Editing a nanobody against a peptidylprolyl isomerase

The starting design is a 115-residue nanobody, modelled on a peptidylprolyl isomerase from Alphaproteobacteria. All structures and binding outcomes here are computer predictions, not measurements.

Target: MKARFQTECGEFEIRLFLKEAPRTAGYFRDLISKGALDGSFFFRIVGSENASMRKENPIEVIQGGLREEDAQPVAPIAHEPTSQTGLSHKKWTLSTARHGAGETFGSFFICMRDEPELDYGGKRHPDGLGFAAFGEVVSGFETVNRIYERREAEEFLKNQIVITRCALV

Starting nanobody: QVQLQESGGGLVQAGGSLRLSCAVSGITVSYAEIYWYRQAPGKQRELVAIIYSDGYTEYADSAKGRFTISRDNTKNTVYLQMDNLKPEDTAVYYCNARSYRGEYWGQGTQVTVSS

Predicted complex (target, then binder):
């Protein structure tokens, strides 16, 4: 199952891994089907040159989706680590932002390089359970690169990038 | 409206402990990076500790081994546990939040460590 993002930088499409990560990919499928990501933003971009004081296990990602005032899930969904799903964090992988395990909210990120420290047993998240990968970019890679090129001196964008529409296709 | 309110400061003898709280409203604390800073009279403000949105923590050299930053998401509150306090820890302690909405500061809480 695919979704199309329309952004002010252009369009891209993702595949949702509903078989491998049914809870996480299903959660985002349901948000997309309700139009919940329409008018959302990419609001944080992490690159090697703008990583803040967190120098150990740096990442390169673009992050977007729901912000807390846009409604986030009030109940956790069971965490789907990469050791369980068989997925891994490669360039173009979509994964969910989280606080603790299963505390998924409607914010996602796209890996701009291979990020093995985001997998189960990796060192990026302090609990060692990694992040729940749930999809991948399948078209519009130039658009995703253009979004990444909008990174600022700080990770949180002052000039957020609008997702004008996100729909299942 | 985002607001940060520090509490838990006070007077303590050297070697003692205090726990500072930063109560956050207007944003969810787990979406933010929360910093503790301190400023002694006549000195520049200095970083003490950071807790990132995913719970990763970092400390200034002066705080390592003595101070612990933590977060309670159900209370939307960040804490600074300060142990083995020294007179040179005397300062106003500020919490600072950075998020997609911007940067916010609390008003500070005074910590005084007597010798």
């Amino acid at each position: 199952m695919k979704a199309r993002f329309q952004t002010e930088c252009g369009e891209f499409e993702i595949r949702l891994f509903l078989k491998e990560a049914p809870r996480t990919a299903g959660y985002f499928r349901d948000l997309i089907s309700k139009g919940a990501l329409d008018g959302s933003f990419f609001f944080r971009i992490v690159g090697s040159e703008n990583a803040s004081m967190r120098k150990e296990n740096p990442i390169e990602v673009i992050q977007g989706g729901l912000r807390e005032e846009d409604a986030q899930p009030v109940a956790p969904i069971a965490h789907e680590p990469t050791s369980q799903t068989g997925l891994s964090h490669k360039k173009w992988t979509l994964s969910t932002a989280r606080h603790g395990a299963g505390e998924t909210f409607g914010s996602f990120f796209i890996c701009m390089r291979d990020e093995p420290e985001l997998d189960y047993g990796g060192k990026r998240h302090p609990d060692g359970l990694g992040f729940a990968a749930f999809g991948e970019v399948v078209s519009g890679f130039e658009t995703v690169n253009r979004i990444y090129e909008r990174r600022e001196a700080e990770e949180f964008l002052k000039n957020q990038i609008v997702i004008t529409r996100c729909a299942l296709v | 409206q985002v607001q940060l309110q520090e509490s838990g400061g006070g007077l303590v003898q050297a070697g003692g402990s205090l726990r500072l709280s930063c109560a956050v409203s207007g944003i969810t604390v787990s979406y933010a990076e929360i910093y503790w800073y301190r400023q002694a009279p006549g000195k520049q403000r200095e970083l003490v500790a950071i807790i990132y949105s995913d719970g990763y923590t970092e400390y200034a050299d002066s705080a390592k081994g003595r101070f612990t930053i933590s977060r309670d998401n159900t209370k939307n509150t960040v804490y600074l546990q300060m142990d083995n306090l020294k007179p040179e820890d005397t300062a106003v302690y500020y919490c600072n939040a950075r998020s997609y909405r911007g940067e916010y500061w609390g008003q500070g809480t005074q910590v005084t460590v007597s010798s």

Numbering is sequential along each chain, not an antibody scheme. In CDR1, Ile27, Thr28, Ser30 and Tyr31 lie across the target's Glu68, His99 and Phe105, while Glu33 sits by its Glu155 and Phe156. CDR2 and framework Leu47 meet a target loop carrying Met53 and Arg54. Tyr100 of CDR3 rests among the target's Phe43, Arg67, Glu68, Glu69 and Phe156.

Every edit is to the nanobody. Each mutant is built from and compared with the template, the best design so far.

1. Could you say whether Ser30→Thr and Tyr31→Gly in CDR1, with Arg98→Gln in CDR3, favour binding? Prediction: no, they are unfavourable, and the mutant has no reliable pose. In the template, Ser30's backbone hydrogen-bonds to the target's His99, Tyr31 covers its Glu68, His99 and Phe105, and Arg98 grazes its Phe156. Glycine removes that covering ring, a plausible cost, though any of the edits could contribute.

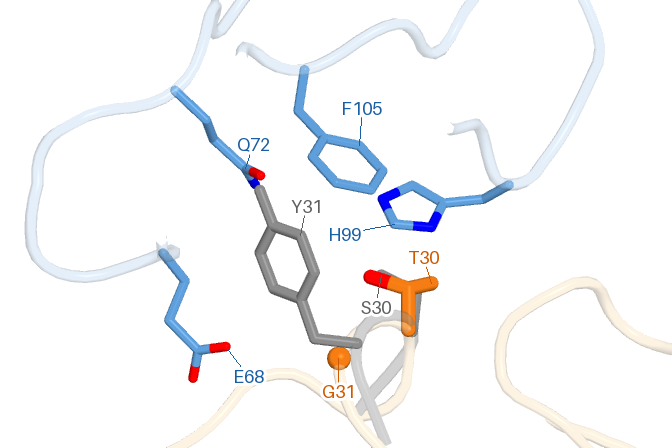
Tyr31→Gly and Ser30→Thr overlaid on the template's pose, with old side chains gray, new ones orange, and the target's Glu68, His99 and Phe105 blue. Each close-up shows one of several predicted models, with close polar atoms joined by dashes; the text goes by what most predictions agree on, which may be fewer bonds.

2. Good or bad for binding: Tyr52→Asp with Tyr56→Phe, both in CDR2? Prediction: bad. Both tyrosines lie against the target's Arg54, and Tyr52 hydrogen-bonds to its backbone. Aspartate could pair with arginine and phenylalanine keeps a ring, but no convincing complex emerges, and the two effects cannot be separated.

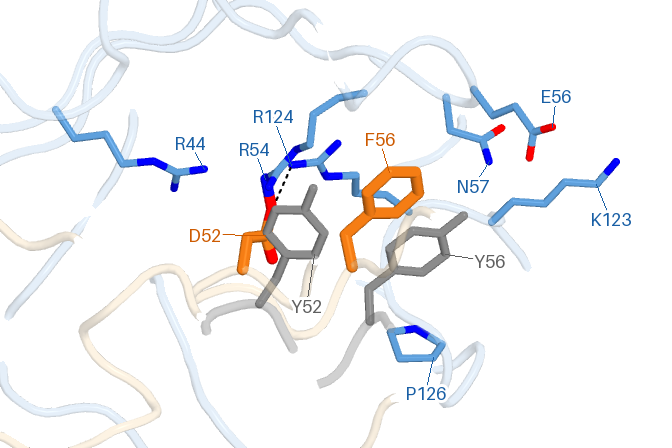
Tyr56→Phe and Tyr52→Asp near the target's Arg54, Glu56 and Arg124.

3. Is Tyr35→Ile in CDR1 with Tyr56→Gln in CDR2 a downgrade from the template? Prediction: yes, a downgrade, with no dependable pose. Tyr35 only brushes the target's Met53, whereas Tyr56 leans on its Arg54. Losing two flat rings may leave that loop less supported.

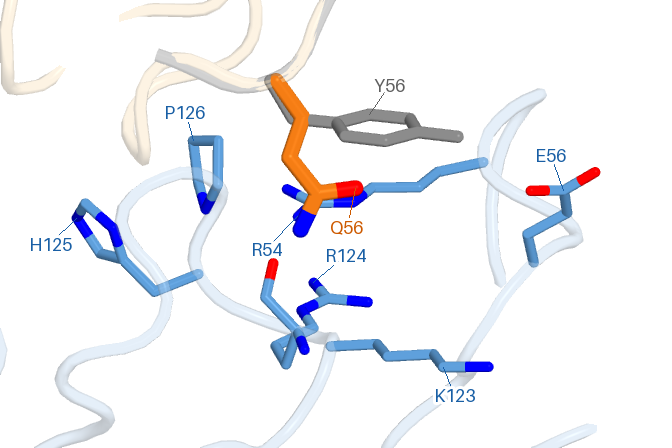
Tyr56→Gln overlaid on the template's pose, near the target's Arg54, Glu56 and Pro126.

4. With Tyr31→Lys alone, would the nanobody hold the target more firmly? Prediction: no, less firmly, and its placement becomes uncertain. Lysine might attract the target's Glu68, but its flexible chain probably replaces the ring poorly against the target's His99 and Phe105.

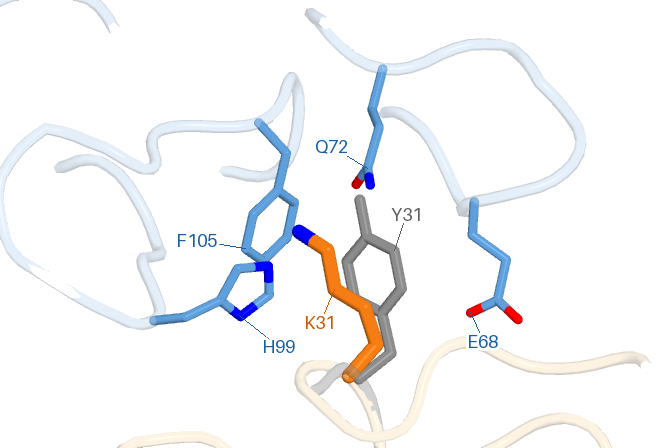
Tyr31→Lys overlaid on the template's pose, by the target's Glu68, His99 and Phe105.

5. Does Tyr31→Thr leave binding better or worse? Prediction: worse, again without a trustworthy pose. Threonine keeps a hydroxyl but is short and branched, so it probably cannot span the target surface from Glu68 to Phe105 as tyrosine does.

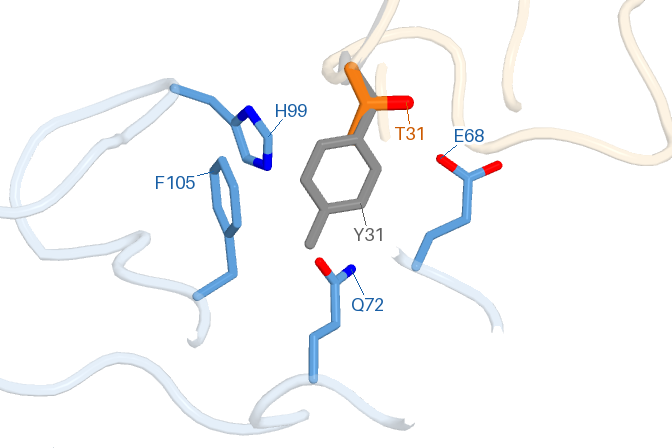
Tyr31→Thr overlaid on the template's pose, by the target's Glu68, His99 and Phe105.

6. Should Thr28→Glu, Glu58→Asp and Tyr100→His, one in each CDR, go into affinity maturation? Prediction: no, they seem to undermine binding, and no pose is convincing. Glu28 would bring a negative charge to where Thr28 meets the target's Glu68. Histidine offers less surface than Tyr100, which fills its site and hydrogen-bonds to the target's Glu69. Either could matter more than shortening Glu58, which hardly reaches the target.

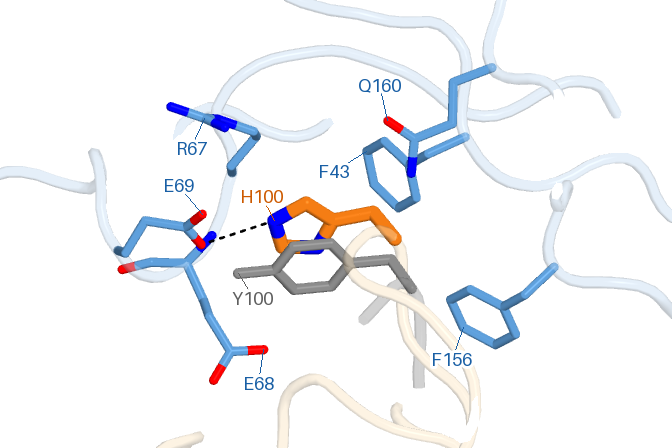
Tyr100→His among the target's Phe43, Glu68, Glu69 and Phe156.

7. Could you say whether Ser30→His in CDR1, with Tyr52→Asn and Asp54→Gly in CDR2, is favourable? Prediction: no, unfavourable. The edits enlarge a residue touching the target's His99 and remove both a ring and a salt bridge from its Arg54. With no reliable pose, weakened contact with that arginine is only a possible explanation.

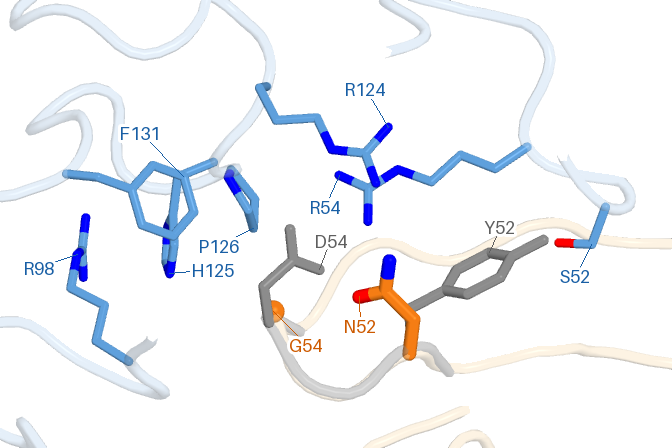
Asp54→Gly and Tyr52→Asn overlaid on the template's pose, near the target's Arg54, Arg124 and His125.

8. Good or bad for binding: Ser30→Arg with Tyr52→Glu? Prediction: neither, so the template stays. Arg30 gives up serine's contacts with the target's His99 for a salt bridge to its Glu103. Glu52 still lies against the target's Arg54, exchanging a backbone hydrogen bond for a salt bridge. Despite some added packing elsewhere, gains and losses appear to cancel.

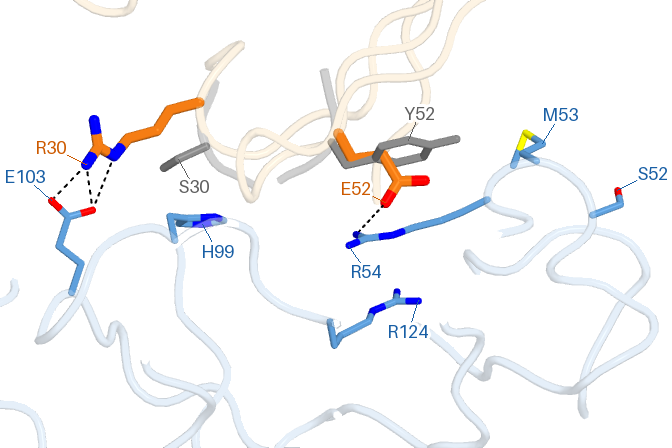
Tyr52→Glu and Ser30→Arg with the target's Arg54, His99 and Glu103.

9. Is Thr28→Ala and Ser30→Ala in CDR1, with Tyr100→Trp in CDR3, a downgrade? Prediction: yes, and the complex is no longer placed with confidence. The alanines trim side chains touching the target's Glu68 and His99. Tryptophan is bulkier than tyrosine and lacks its hydroxyl, so it may fit poorly between the target's Phe43 and Glu69, but no edit is isolated.

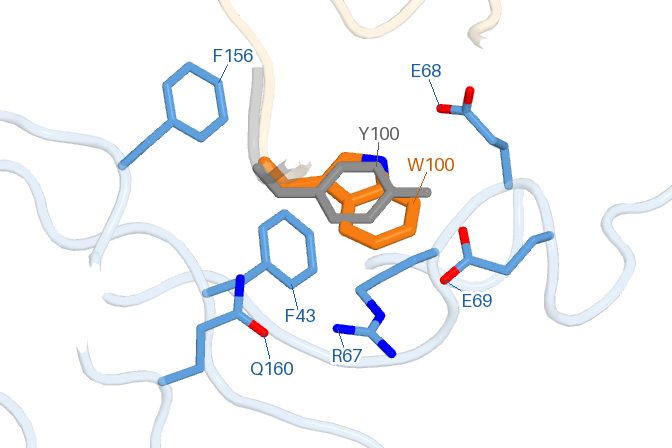
Tyr100→Trp overlaid on the template's pose, among the target's Phe43, Glu69 and Phe156.

10. With Asp54→Phe in CDR2, would the nanobody hold on more firmly? Prediction: no, less firmly, with no credible pose. This lone edit swaps the salt-bridge partner of the target's Arg54 for a large neutral ring, suggesting that this arginine-rich region prefers a small acidic neighbour.

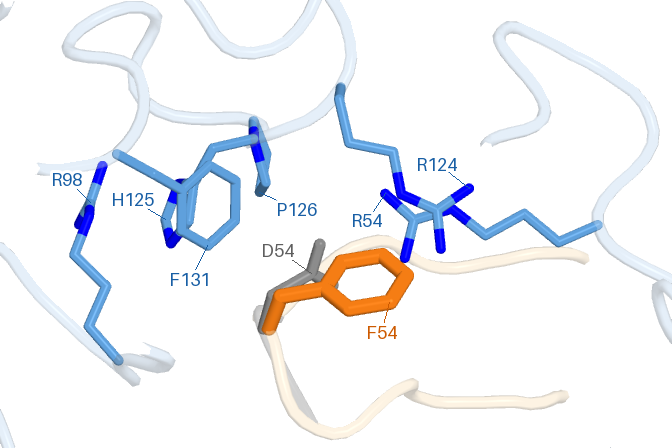
Asp54→Phe overlaid on the template's pose, near the target's Arg54, Arg124 and His125.

11. Does Glu33→Gln in CDR1 with Ile50→Tyr in CDR2 leave binding better or worse? Prediction: much better, and this mutant becomes the template. Glu33 faced a like charge in the target's Glu155; neutral Gln33 hydrogen-bonds to it and keeps contact with the target's Phe156. Tyr50 retains isoleucine's packing against the target's Met53 and adds a hydrogen bond to its backbone. The nanobody's Tyr52 also gains a bond to Glu155. Relieved repulsion and a closer fit may both contribute.

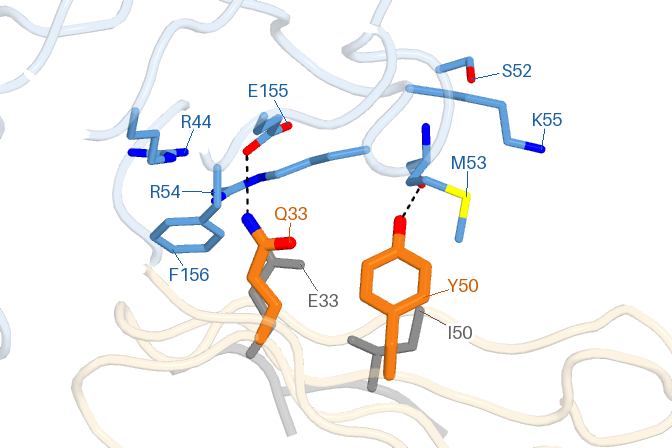
Glu33→Gln and Ile50→Tyr with the target's Met53, Glu155 and Phe156.

12. Should Tyr31→Arg, on its own, go into affinity maturation? Prediction: no, it seems to undermine binding severely. Tyr31 still covers the target's Glu68, His99 and Phe105 in this template, and the mutant has no dependable pose. Arginine is long and flat-tipped, but in these surroundings it apparently cannot substitute for the ring.

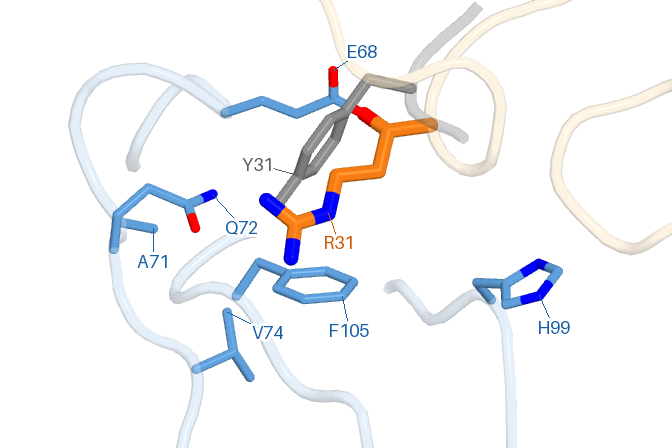
Tyr31→Arg near the target's Glu68, Ala71, His99 and Phe105.

13. Could you say whether Ser53→Asp in CDR2 is favourable? Prediction: yes, favourable, and it is carried forward. Both side chains merely skim the target's His99. Tyr50 gains contact with the target's Arg54, while Asp54 loses packing against its Pro126 and Tyr100 a bond to its Glu69 backbone. These shifts do not explain the gain; longer-range attraction to the target's arginines might.

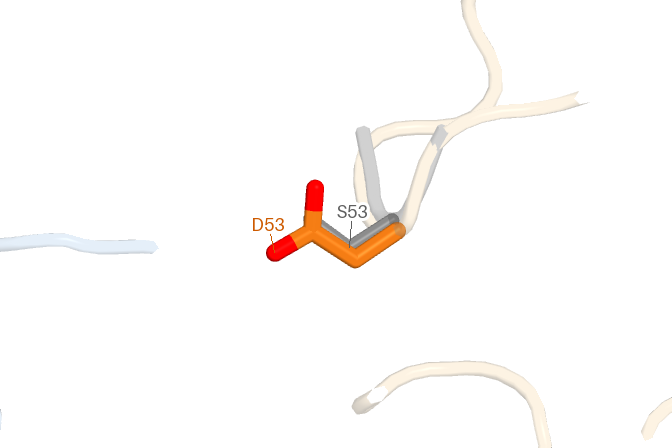
Ser53→Asp, with no target residue close enough to draw.

14. Good or bad for binding: Thr28→Tyr in CDR1, with Asp54→Glu and Gly55→Asp in CDR2? Prediction: bad. Tyr28 touches the target's Glu68 without threonine's hydrogen bonds, and Asp55 finds no steady partner. Glu54 bridges to the target's Arg124 as well as its Arg54, and Asp53 gains salt bridges too. However, the nanobody's Ser30, Leu47 and Tyr50 lose contacts, and replacing glycine may strain the loop. More salt bridges need not mean better predicted binding.

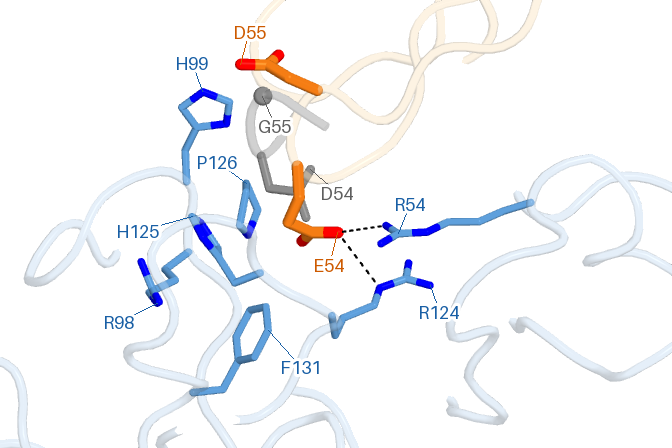
Asp54→Glu and Gly55→Asp near the target's Arg54, Arg124, Pro126 and Phe131.

15. Is Asp54→Gln with Tyr100→Ile a downgrade from the template? Prediction: yes, a large one, with no reliable pose. Glutamine lacks the charge that pairs with the target's Arg54, and isoleucine's side chain cannot hydrogen-bond to its Glu69. Weakening CDR2 and CDR3 contacts together may account for the size of the loss.

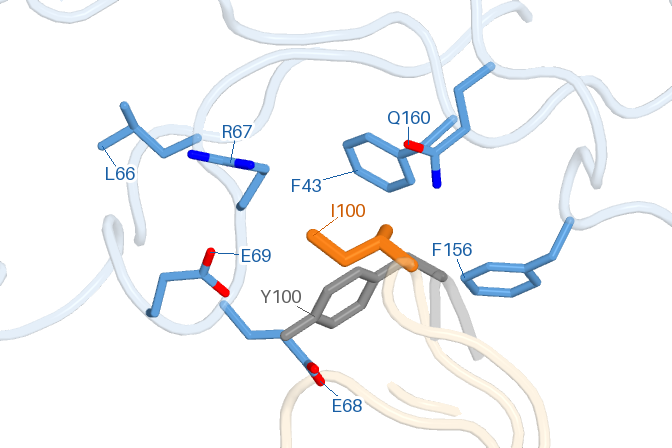
Tyr100→Ile among the target's Phe43, Glu68, Glu69 and Phe156.

16. With Tyr31→Arg, Tyr52→Asp and Tyr100→Arg, would the nanobody hold on more firmly? Prediction: yes, far more firmly, and this mutant becomes the template. Arg31 keeps the packing against the target's His99 and Phe105 and hydrogen-bonds to His99 and the Ala71 backbone. Asp52 trades tyrosine's packing and its bond to the target's Glu155 for a salt bridge with Arg54. Arg100 stays against the target's Phe43 and Phe156, leaves Glu69, pairs with Glu68 and bonds to the Leu66 backbone. The nanobody's Asp53 now pairs with the target's Arg44 and Tyr56 bonds to its Lys55 backbone, while Thr28 loses its hydrogen bonds. Arg31 fares badly alone, and Asp52 does so alongside Phe56, so the benefit probably depends on context.

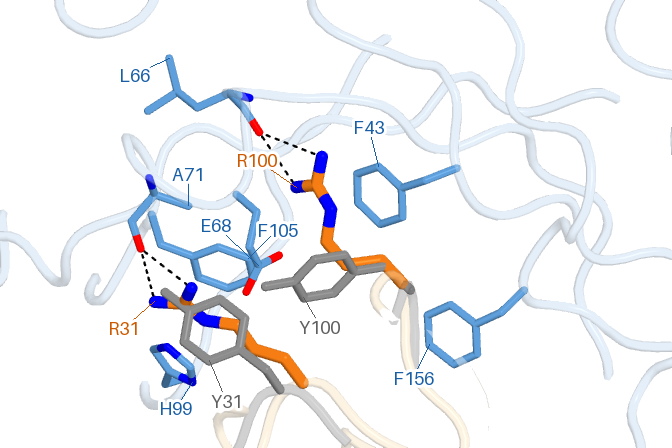
Tyr100→Arg and Tyr31→Arg with the target's Phe43, Leu66, Glu68, Ala71 and His99.

17. Does Tyr35→Val in CDR1 with Ser99→Thr in CDR3 leave binding better or worse? Prediction: worse. Old and new side chains only graze the target, near Met53 and Phe156 respectively. Yet Arg100 loses its salt bridge to the target's Glu68, Tyr56 its bond to Lys55, and Glu58 its contact with Met53. The edited positions may help hold their neighbours in place.

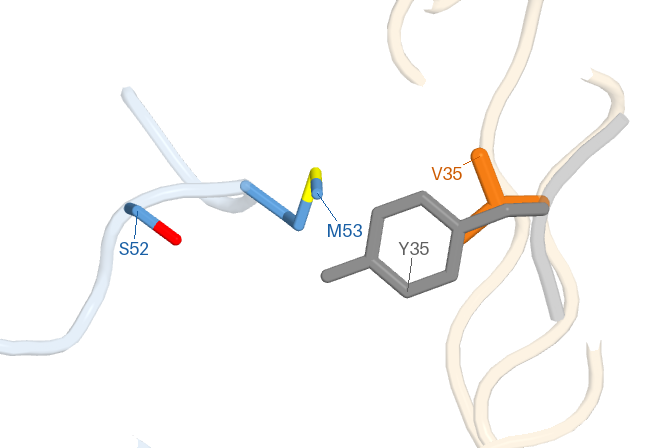
Tyr35→Val near the target's Ser52 and Met53.

18. Should Tyr56→Phe with Arg100→Tyr go into affinity maturation? Prediction: no, the pair seems to undermine binding greatly. Phe56 still rests on the target's Arg54 but loses the Lys55 backbone bond and contact with Glu56. Tyr100 regains its bond to the target's Glu69 but cannot form the Glu68 salt bridge. Arg31 also loses its hydrogen bonds, although Thr28's return. This suggests that Arg31 relies on Arg100, though the edit at 56 clouds the inference.

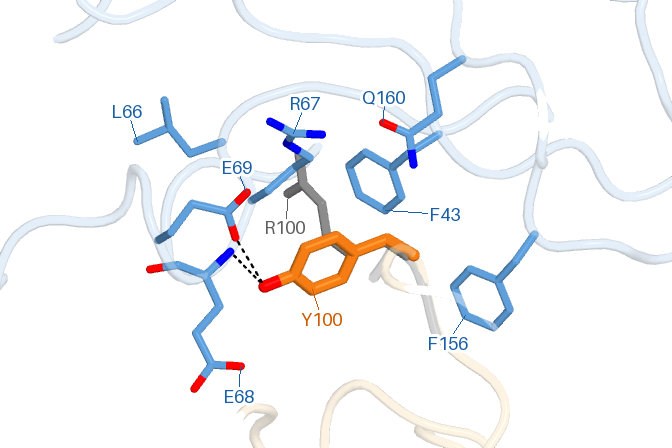
Arg100→Tyr among the target's Phe43, Leu66, Glu68 and Glu69.

The best design is mutant 16, carrying Tyr31→Arg, Glu33→Gln, Ile50→Tyr, Tyr52→Asp, Ser53→Asp and Tyr100→Arg. It is predicted to bind far better than the start, with a confidently modelled interface.

Final nanobody: QVQLQESGGGLVQAGGSLRLSCAVSGITVSRAQIYWYRQAPGKQRELVAYIDDDGYTEYADSAKGRFTISRDNTKNTVYLQMDNLKPEDTAVYYCNARSRRGEYWGQGTQVTVSS

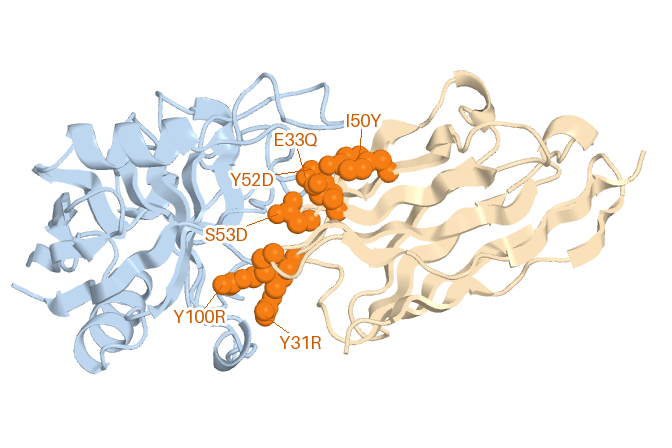
The final complex, with the target pale blue, the nanobody pale orange, and side chains that differ from the start as orange spheres.

The predictions favour a binder that matches this target's charged patches. In CDR2, aspartates at 52, 53 and 54 pair with the target's Arg54, Arg44 and Arg124 respectively in the final model. Around them, Tyr50 and Leu47 cover the target's Met53, Tyr56 offers a ring to its Arg54 and a hydrogen bond to its Lys55 backbone, and Glu58 pairs with Lys55.

Positions 31 and 100 call for long side chains that both pack and hydrogen-bond: 31 against the target's His99 and Phe105, and 100 against its Phe43, Glu68 and Phe156. Arginines at both, introduced with Asp52, give the best computed result. Position 33 suits a neutral amide beside the target's Glu155, adopted together with Tyr50.

The predictions discourage small residues or lysine at 31, arginine there without its companion edits, and removing the charge at 54. Every mutant that replaces Tyr35 or Tyr56, or puts histidine, tryptophan or isoleucine at 100, also falls behind, though always with other edits present.